An isoleucine on a loop stands out at this site, a greasy side chain among many glutamates and aspartates. It belongs to our target, a CdiI immunity protein domain-containing protein from Pseudomonas, of which the sequence here may be a single domain. Structures and binding changes alike come from computation, not from the lab.

Target sequence: MKPKPSMMPLIGLLFVFNIENVCDERREEVIVSKNINIDSELSELFDILLRPEFLRYPLGAQDKYIETINYYLEVGDAFDDLFEDMDTYFDQEIHDQRHFMEVLLSCLKRYQSESAPEF

Starting binder, an 80-residue minibinder: SASLEEVEAQVEVVKGMPKATQKELYRIFKWLLNHYFKARRSGESMAEVKRLAYELLRVAERSGSEKAAELARRLYNLIP

Folding the sequences together gives this model.
Amino acid sequence: MKPKPSMMPLIGLLFVFNIENVCDERREEVIVSKNINIDSELSELFDILLRPEFLRYPLGAQDKYIETINYYLEVGDAFDDLFEDMDTYFDQEIHDQRHFMEVLLSCLKRYQSESAPEF
Amino acid sequence: SASLEEVEAQVEVVKGMPKATQKELYRIFKWLLNHYFKARRSGESMAEVKRLAYELLRVAERSGSEKAAELARRLYNLIP
């Protein structure tokens, strides 16, 4: 039986949205302006702020993030432990935490696919 | 997203409390920050956002929320 993955790395992955993260006004404006409960706006937010950082990680780390999200979605986790004390720049509350994570997972997989090596 | 009238109403609610929670203060801050950027883009007056940022700062200081006070102060100081 494989050990269950830690959620700790997901805190780090989402730290870009944390209100305690030191960031400039441009980043603040992008985050507060999006409705994170509309899939296209949430995806756009991930594309702008998360994609560049995610793609700089080694592929093994990228794979680990994806595996971790997928595991907790498959076991039916509500992600309450992840979001309970997370203070973000989001203008709205996350209405559906599992759906938020489903959109995130879809985006991360897409980033890997679009950035597959050809060099 | 809350209208500026709704933000002002929430500011009045927290002003009436002996101590507001950090979560309540962050929510008001995020609404004000959004209105700051909207007003900056449109060229509309930011005077009400500046006033409410000051009120938020005072509540945050009274509530012992150093992080919320720092954020409110930064927003207040962004507006001339």

That isoleucine is target I19. The site also includes a helical stretch bearing E25, E28, E29 and V32, and a loop running from M86 to E93. The binder meets them mainly with its helices 2 and 4. Each round makes substitutions in the parent sequence, the best design so far, and is judged against it.

## Round 1: Y26F

Binder Y26, in helix 2, packs against target I19 and D87. Carrying Y26F, the binder is predicted to bind more strongly than the parent sequence. F26 keeps the same partners, which suggests that the ring does the work and the hydroxyl is an unhelpful polar group beside the isoleucine. Y26F is carried forward.

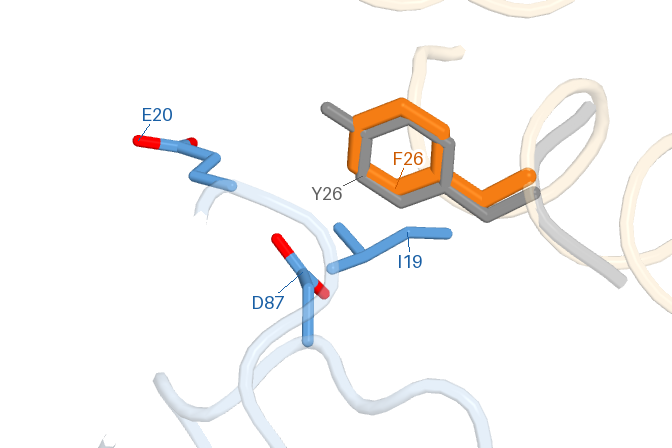
Y26F with target I19, E20 and D87; close-ups show the old side chain in gray, the new one in orange and target residues in blue. Here and below, any dashes link polar atoms that lie close in one sampled model; the discussion ignores those that don't recur across predictions.

## Round 2: L78N

Binder L78, in helix 4, rests against target E25. Following L78N, predicted affinity stays about level with that of the parent sequence. N78 hydrogen-bonds to target E25, and binder Y36 now does so too. Polar contacts seem to make up for the lost packing without adding anything, and the parent sequence stands.

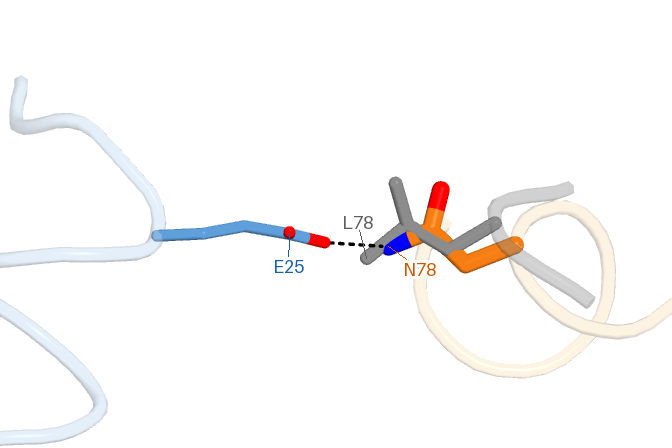
L78N beside target E25.

## Round 3: F29H+F37T

Both phenylalanines sit in binder helix 2: F29 touches target I19, while F37 lies across target E25, E28, E29 and V32. The F29H+F37T mutant shows diminished binding in the prediction. No reliable pose emerges, so new contacts cannot be read. Threonine is probably too small to cover the surface that F37 does, but the two effects cannot be separated here. Neither substitution is kept.

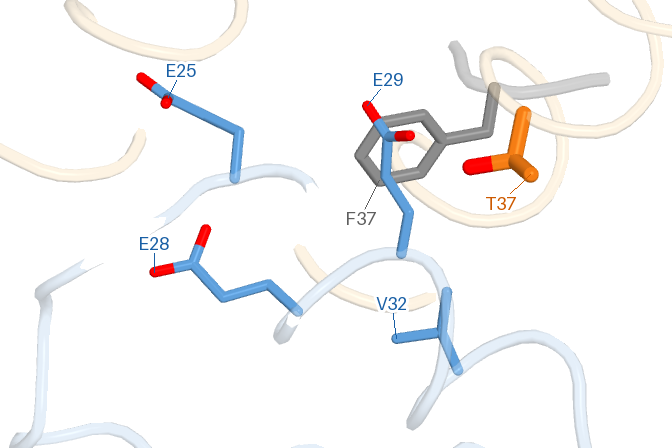
F37T with target E25, E28, E29 and V32.

## Round 4: F29V

Now binder F29, which packs on target I19, changes alone. With F29V, the binder is expected to bind far more weakly than the parent sequence, and its placement becomes uncertain. Valine is hydrophobic, but it is also short, branched and poorly suited to helices. The position may need the reach or flat shape of a ring, and F29 stays.

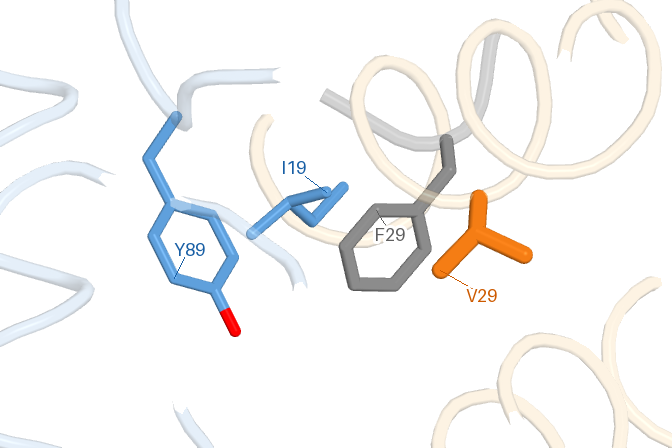
F29V near target I19 and Y89.

## Round 5: N34Q

Binder N34, in helix 2, packs against target V32 and hydrogen-bonds to target D91. Computed affinity decreases after N34Q, and the complex has no dependable pose. Glutamine offers the same amide one carbon farther out, so length is the likely problem: the shorter side chain may fit between these partners where the longer cannot. The substitution is dropped.

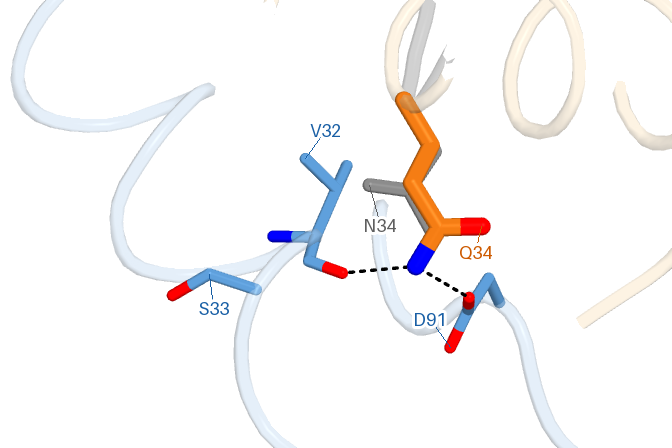
N34Q with target V32, S33 and D91.

## Round 6: Y36R

Binder Y36, also in helix 2, only grazes target E25. In the Y36R mutant, modelled binding is greatly diminished, with no trustworthy arrangement of the complex. Arginine might seem a natural partner for glutamate, and the slight original contact does not explain the loss. The ring perhaps supports the binder's own fold, and it is retained.

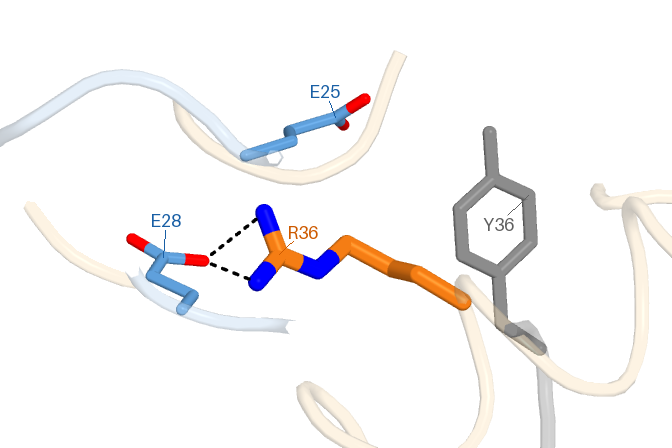
Y36R near target E25 and E28.

## Round 7: R40K+L78R

Binder R40, in helix 2, forms salt bridges with target E25 and E29, and binder L78 packs on target E25. Carrying R40K+L78R, the design is predicted to be a stronger binder than the parent sequence.

K40 keeps the bridge to target E25 but not to E29, R78 pairs with target E28, and binder Y36 gains a hydrogen bond to target E25. Added positive charge plausibly suits this acidic helix, though neither substitution can be credited alone. Both are carried forward.

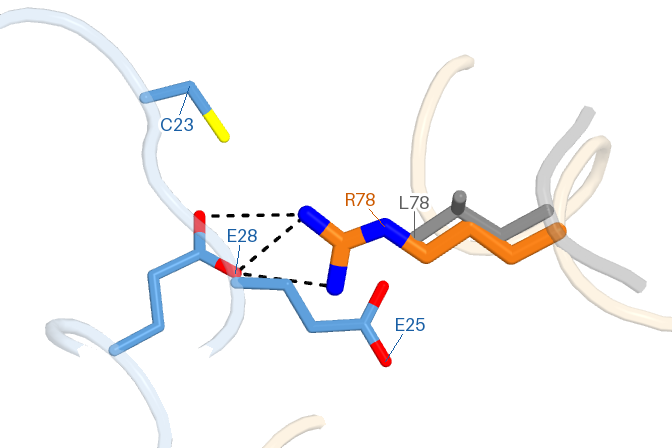
L78R with target C23, E25 and E28.

## Round 8: F26R+K67R

Binder F26 packs on target I19 and D87, while binder K67, in helix 4, lies against target E20. Predicted affinity falls below that of the parent sequence after F26R+K67R.

R26 forms a salt bridge with target D87, and R67 adds one with target E20. However, position 26 no longer packs on target I19, binder K23 loses its bridge to target D87, and binder K30 loses its hydrogen bond to the target F90 backbone. The new ion pairs apparently fail to repay what they displace, and both substitutions are discarded.

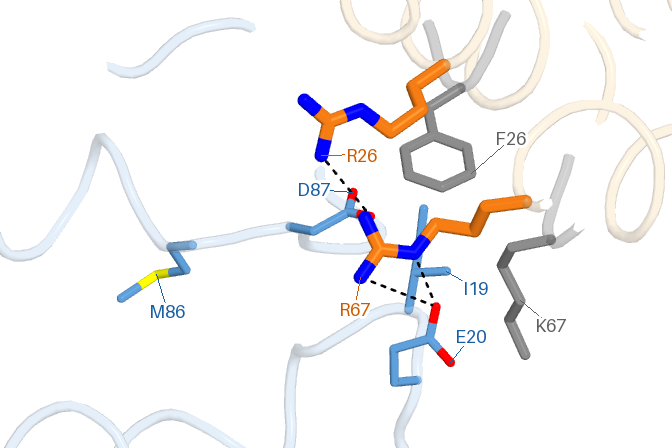
F26R+K67R with target I19, E20, M86 and D87.

## Round 9: S1R+L33M

Binder S1, at the chain's start, brushes target D91 and Q92. Binder L33, in helix 2, packs among target E28, V32 and Y89. The S1R+L33M mutant has sharply diminished binding in the model.

R1 gains a salt bridge to target D91, but M33 touches only target Y89, and binder N34 stops packing on target V32. Looser packing around that valine is a plausible cause, although R1 may share the blame. The parent sequence is unchanged.

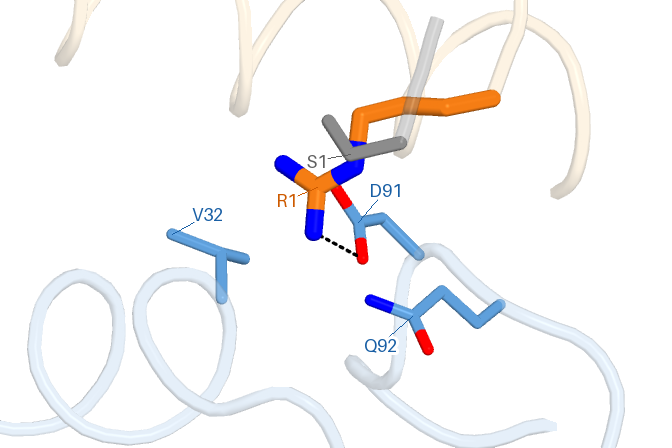
S1R with target V32, D91 and Q92.

## Round 10: R74I+R78K

In binder helix 4, R74 makes only glancing contact with target C23, and R78 bridges to target E28. With R74I+R78K, the binder is expected to be weaker than the parent sequence.

I74 finds no lasting partner, K78 pairs with target E25 and E28, and binder N34 gains a hydrogen bond to the target V32 backbone. These contacts do not explain the decline, though removing a positive charge near an acidic surface might. The pair is not kept.

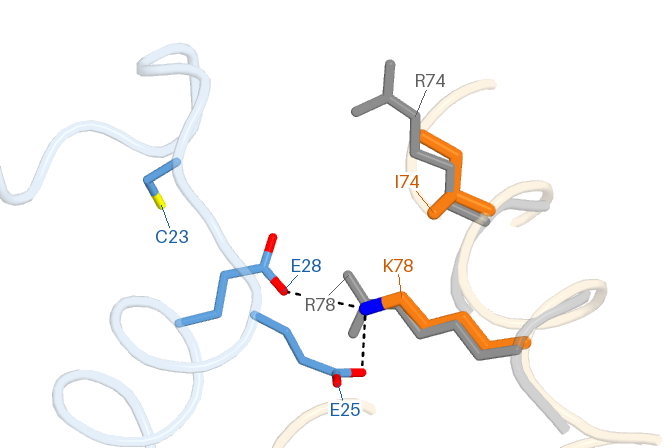
R74I+R78K with target C23, E25 and E28.

## Round 11: K30N

Binder K30, in helix 2, packs on target I19, Y89 and F90 and hydrogen-bonds to the backbone of target T88 and F90. Following K30N, computed affinity increases greatly over that of the parent sequence.

N30 gives up target I19 but keeps the other packing and the backbone bonds. Binder R27 now packs and forms a salt bridge with target E93, and binder N34 bonds to the target V32 backbone. A compact, neutral amide probably satisfies the loop's backbone without burying a charge, letting its neighbors settle. K30N is carried forward.

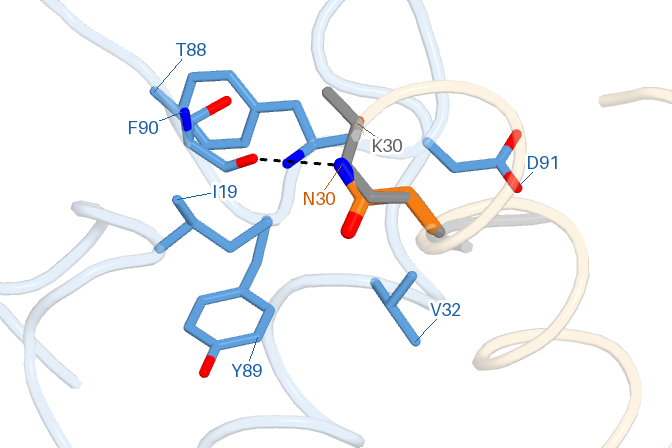
K30N with target I19, V32, T88, Y89, F90 and D91.

## Round 12: A9E+R74V

Binder A9, in helix 1, has no consistent contact with the target, and binder R74 lightly touches target C23 and E28. For the A9E+R74V mutant, predicted binding is severely diminished and the pose is unresolved. Both substitutions make the binder more negative, which may be unwelcome against an acidic target. Neither is adopted.

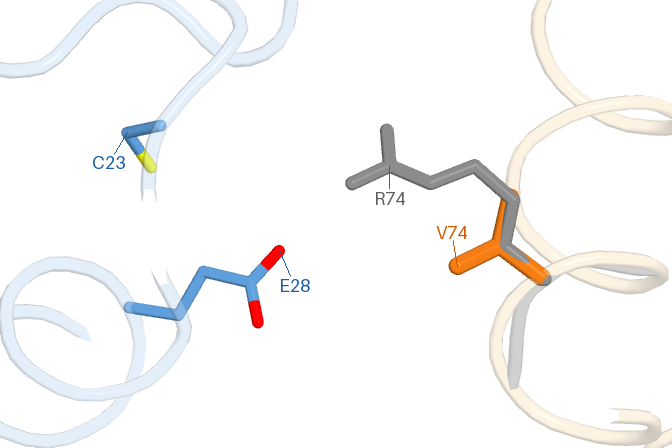
R74V laid onto the earlier pose, with target C23 and E28.

## Round 13: S1D+R41S

Binder S1 here hydrogen-bonds to target D91, and binder R41, in helix 2, forms a salt bridge with target E29. Carrying S1D+R41S, the binder is predicted to bind much more weakly than the parent sequence, and it cannot be placed reliably. Aspartate could repel target D91, while serine cannot replace the ion pair. Either or both may be responsible, and both are dropped.

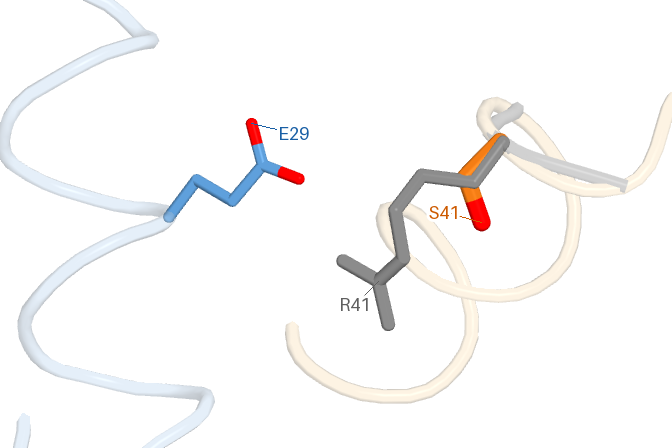
R41S laid onto the earlier pose, with target E29.

## Round 14: R74V

Binder R74, with its light touch on target C23 and E28, now changes by itself. Predicted affinity drops steeply after R74V, leaving no credible pose. This substitution is thus enough for a loss like that of round 12, without A9E. Together with the isoleucine in round 10, it suggests that a long, positive side chain matters more here than its sparse contacts imply. R74 stays.

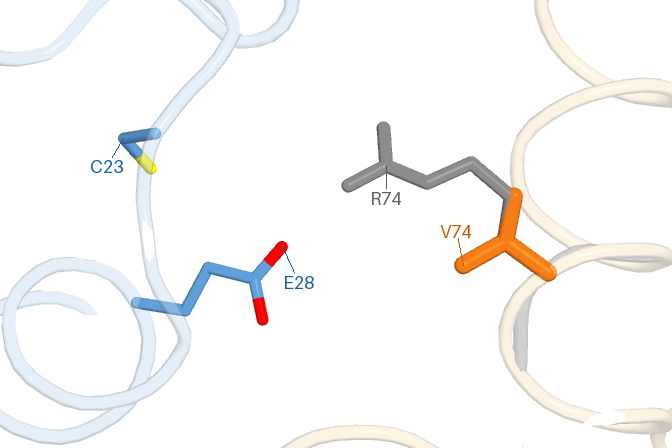
R74V alone on the earlier pose, near target C23 and E28.

## Round 15: F26Y+K67D

Binder F26 packs against target I19 and D87, and binder K67 against target E20. In the F26Y+K67D mutant, modelled binding is heavily diminished and no firm pose appears. Tyrosine restores the hydroxyl disfavored in round 1, and aspartate would put a negative charge beside target E20. Both could contribute, and the parent sequence stands.

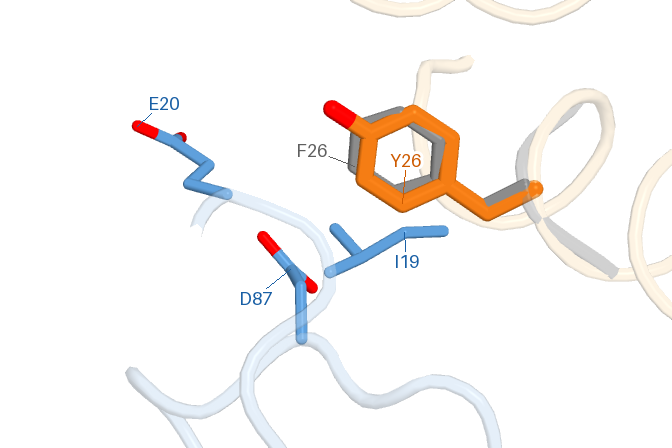
F26Y laid onto the earlier pose, with target I19, E20 and D87.

## Round 16: K23E+L71V

Binder K23, in helix 2, bridges to target D87, while binder L71, in helix 4, packs on target I19. With K23E+L71V, the binder is expected to be far weaker than the parent sequence, and its position is uncertain. The charge reversal likely turns attraction into repulsion, and the shorter valine may leave a gap beside the isoleucine. Their shares are unknown, and neither is kept.

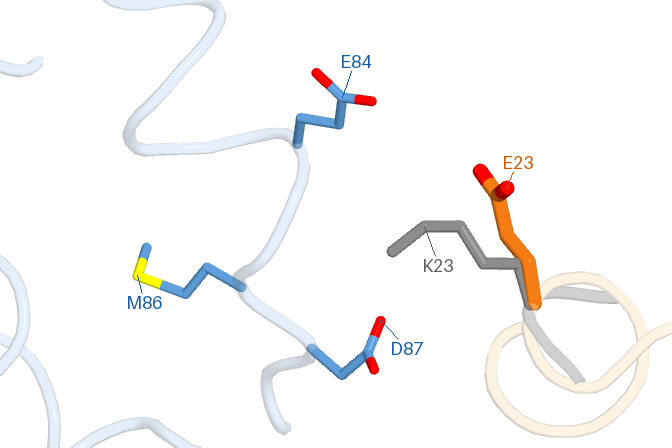
K23E laid onto the earlier pose, with target E84, M86 and D87.

## Round 17: S45N

Binder S45 sits in a loop and has no regular target partner. Computed affinity is roughly maintained after S45N. N45 likewise stays clear of the target, which probably explains the tolerance. Elsewhere, binder W31 gains packing on target D91 and binder R27 loses packing on target E93. The parent sequence keeps S45.

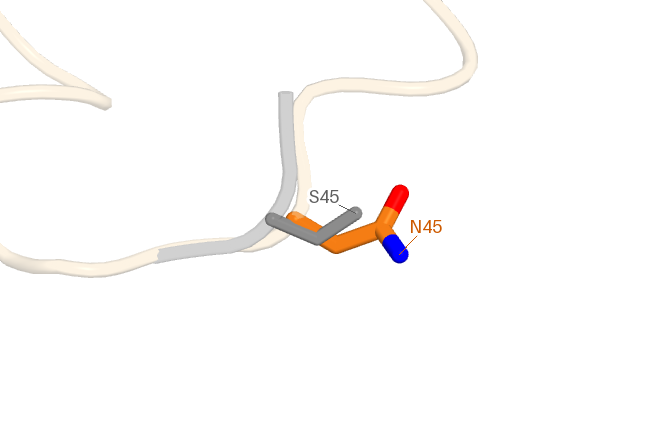
S45N, with no target residue close enough to draw.

## Round 18: K67I

Binder K67, lying against target E20, is now replaced alone. The K67I mutant shows greatly diminished binding in the prediction, without a settled pose. Isoleucine offers hydrocarbon for packing but lacks lysine's reach and charge, either of which may matter beside a glutamate. K67 is retained.

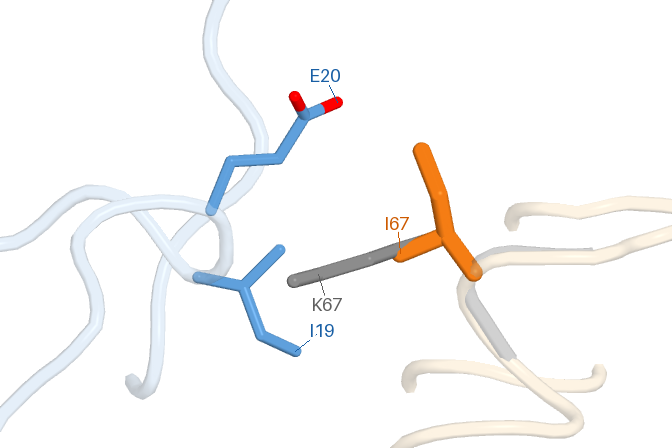
K67I laid onto the earlier pose, with target I19 and E20.

## Round 19: M17E+F29H

Binder M17, in a loop, makes no sustained target contact, and binder F29 packs on target I19 and Y89. Carrying M17E+F29H, the binder is predicted to bind more strongly than the parent sequence.

E17 also has no steady partner, and H29 only skims target I19 and Y89, so the contacts do not account for the gain. Histidine keeps the flat ring that valine lacks. Its acceptance here hints that F37T drove the loss in round 3, although the surrounding sequence has since changed. Both substitutions are kept, with neither credited alone.

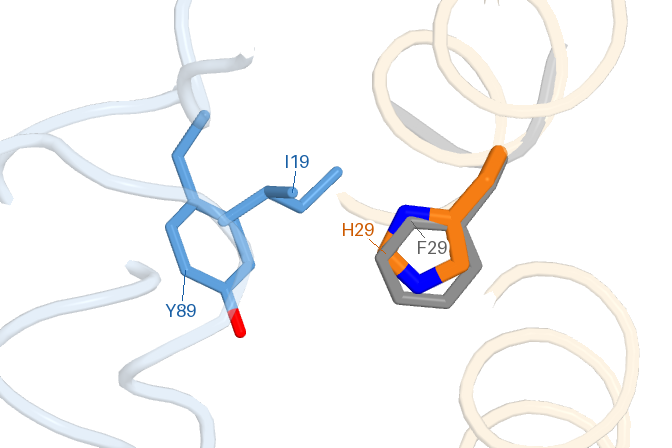
F29H near target I19 and Y89.

## What the target asks of a binder

The best design overall carries M17E+Y26F+F29H+K30N+R40K+L78R. It is predicted to bind far better than the starting design, with a confidently modelled interface.

Final binder: SASLEEVEAQVEVVKGEPKATQKELFRIHNWLLNHYFKAKRSGESMAEVKRLAYELLRVAERSGSEKAAELARRLYNRIP

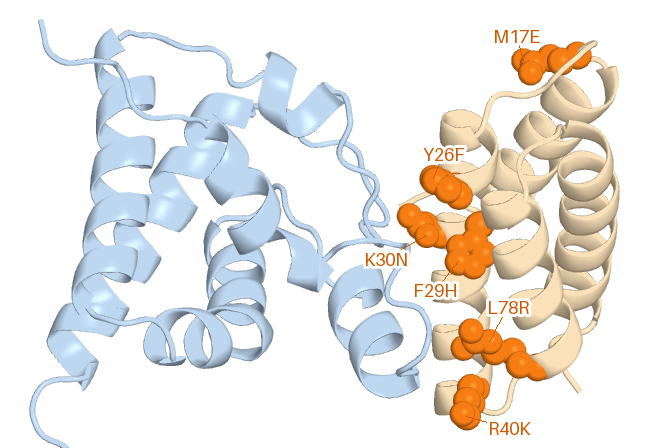
The final complex, with the target in pale blue, the binder in pale orange and side chains that differ from the start as orange spheres.

The predictions favor hydrophobic cover for target I19, supplied by binder F26 and L71, with a ring nearby at binder position 29. Binder L33 and F37 pack around target V32, and the aromatic Y36 hydrogen-bonds to target E25. Against the target loop from T88 to D91, short amides are preferred: binder N30, which gives the clearest single gain, and N34. Binder S1 and W31 add hydrogen bonds to target D91.

Around this center, the predictions favor long, positive side chains. Binder K40, R41, R74 and R78 meet the target's E25, E28 and E29 cluster, while binder K23, R27 and K67 face target D87, E93 and E20, respectively. Several of these positions are tested only in pairs, or not at all.

The models argue against valine at binder positions 29 and 74, isoleucine at 67, a longer amide at 34 and, less certainly, acidic residues facing the target's carboxylates. Nor is positive charge welcome everywhere: arginine fares badly at binder position 36, and designs that gain salt bridges while losing packing on target I19 or V32 are predicted to bind more weakly.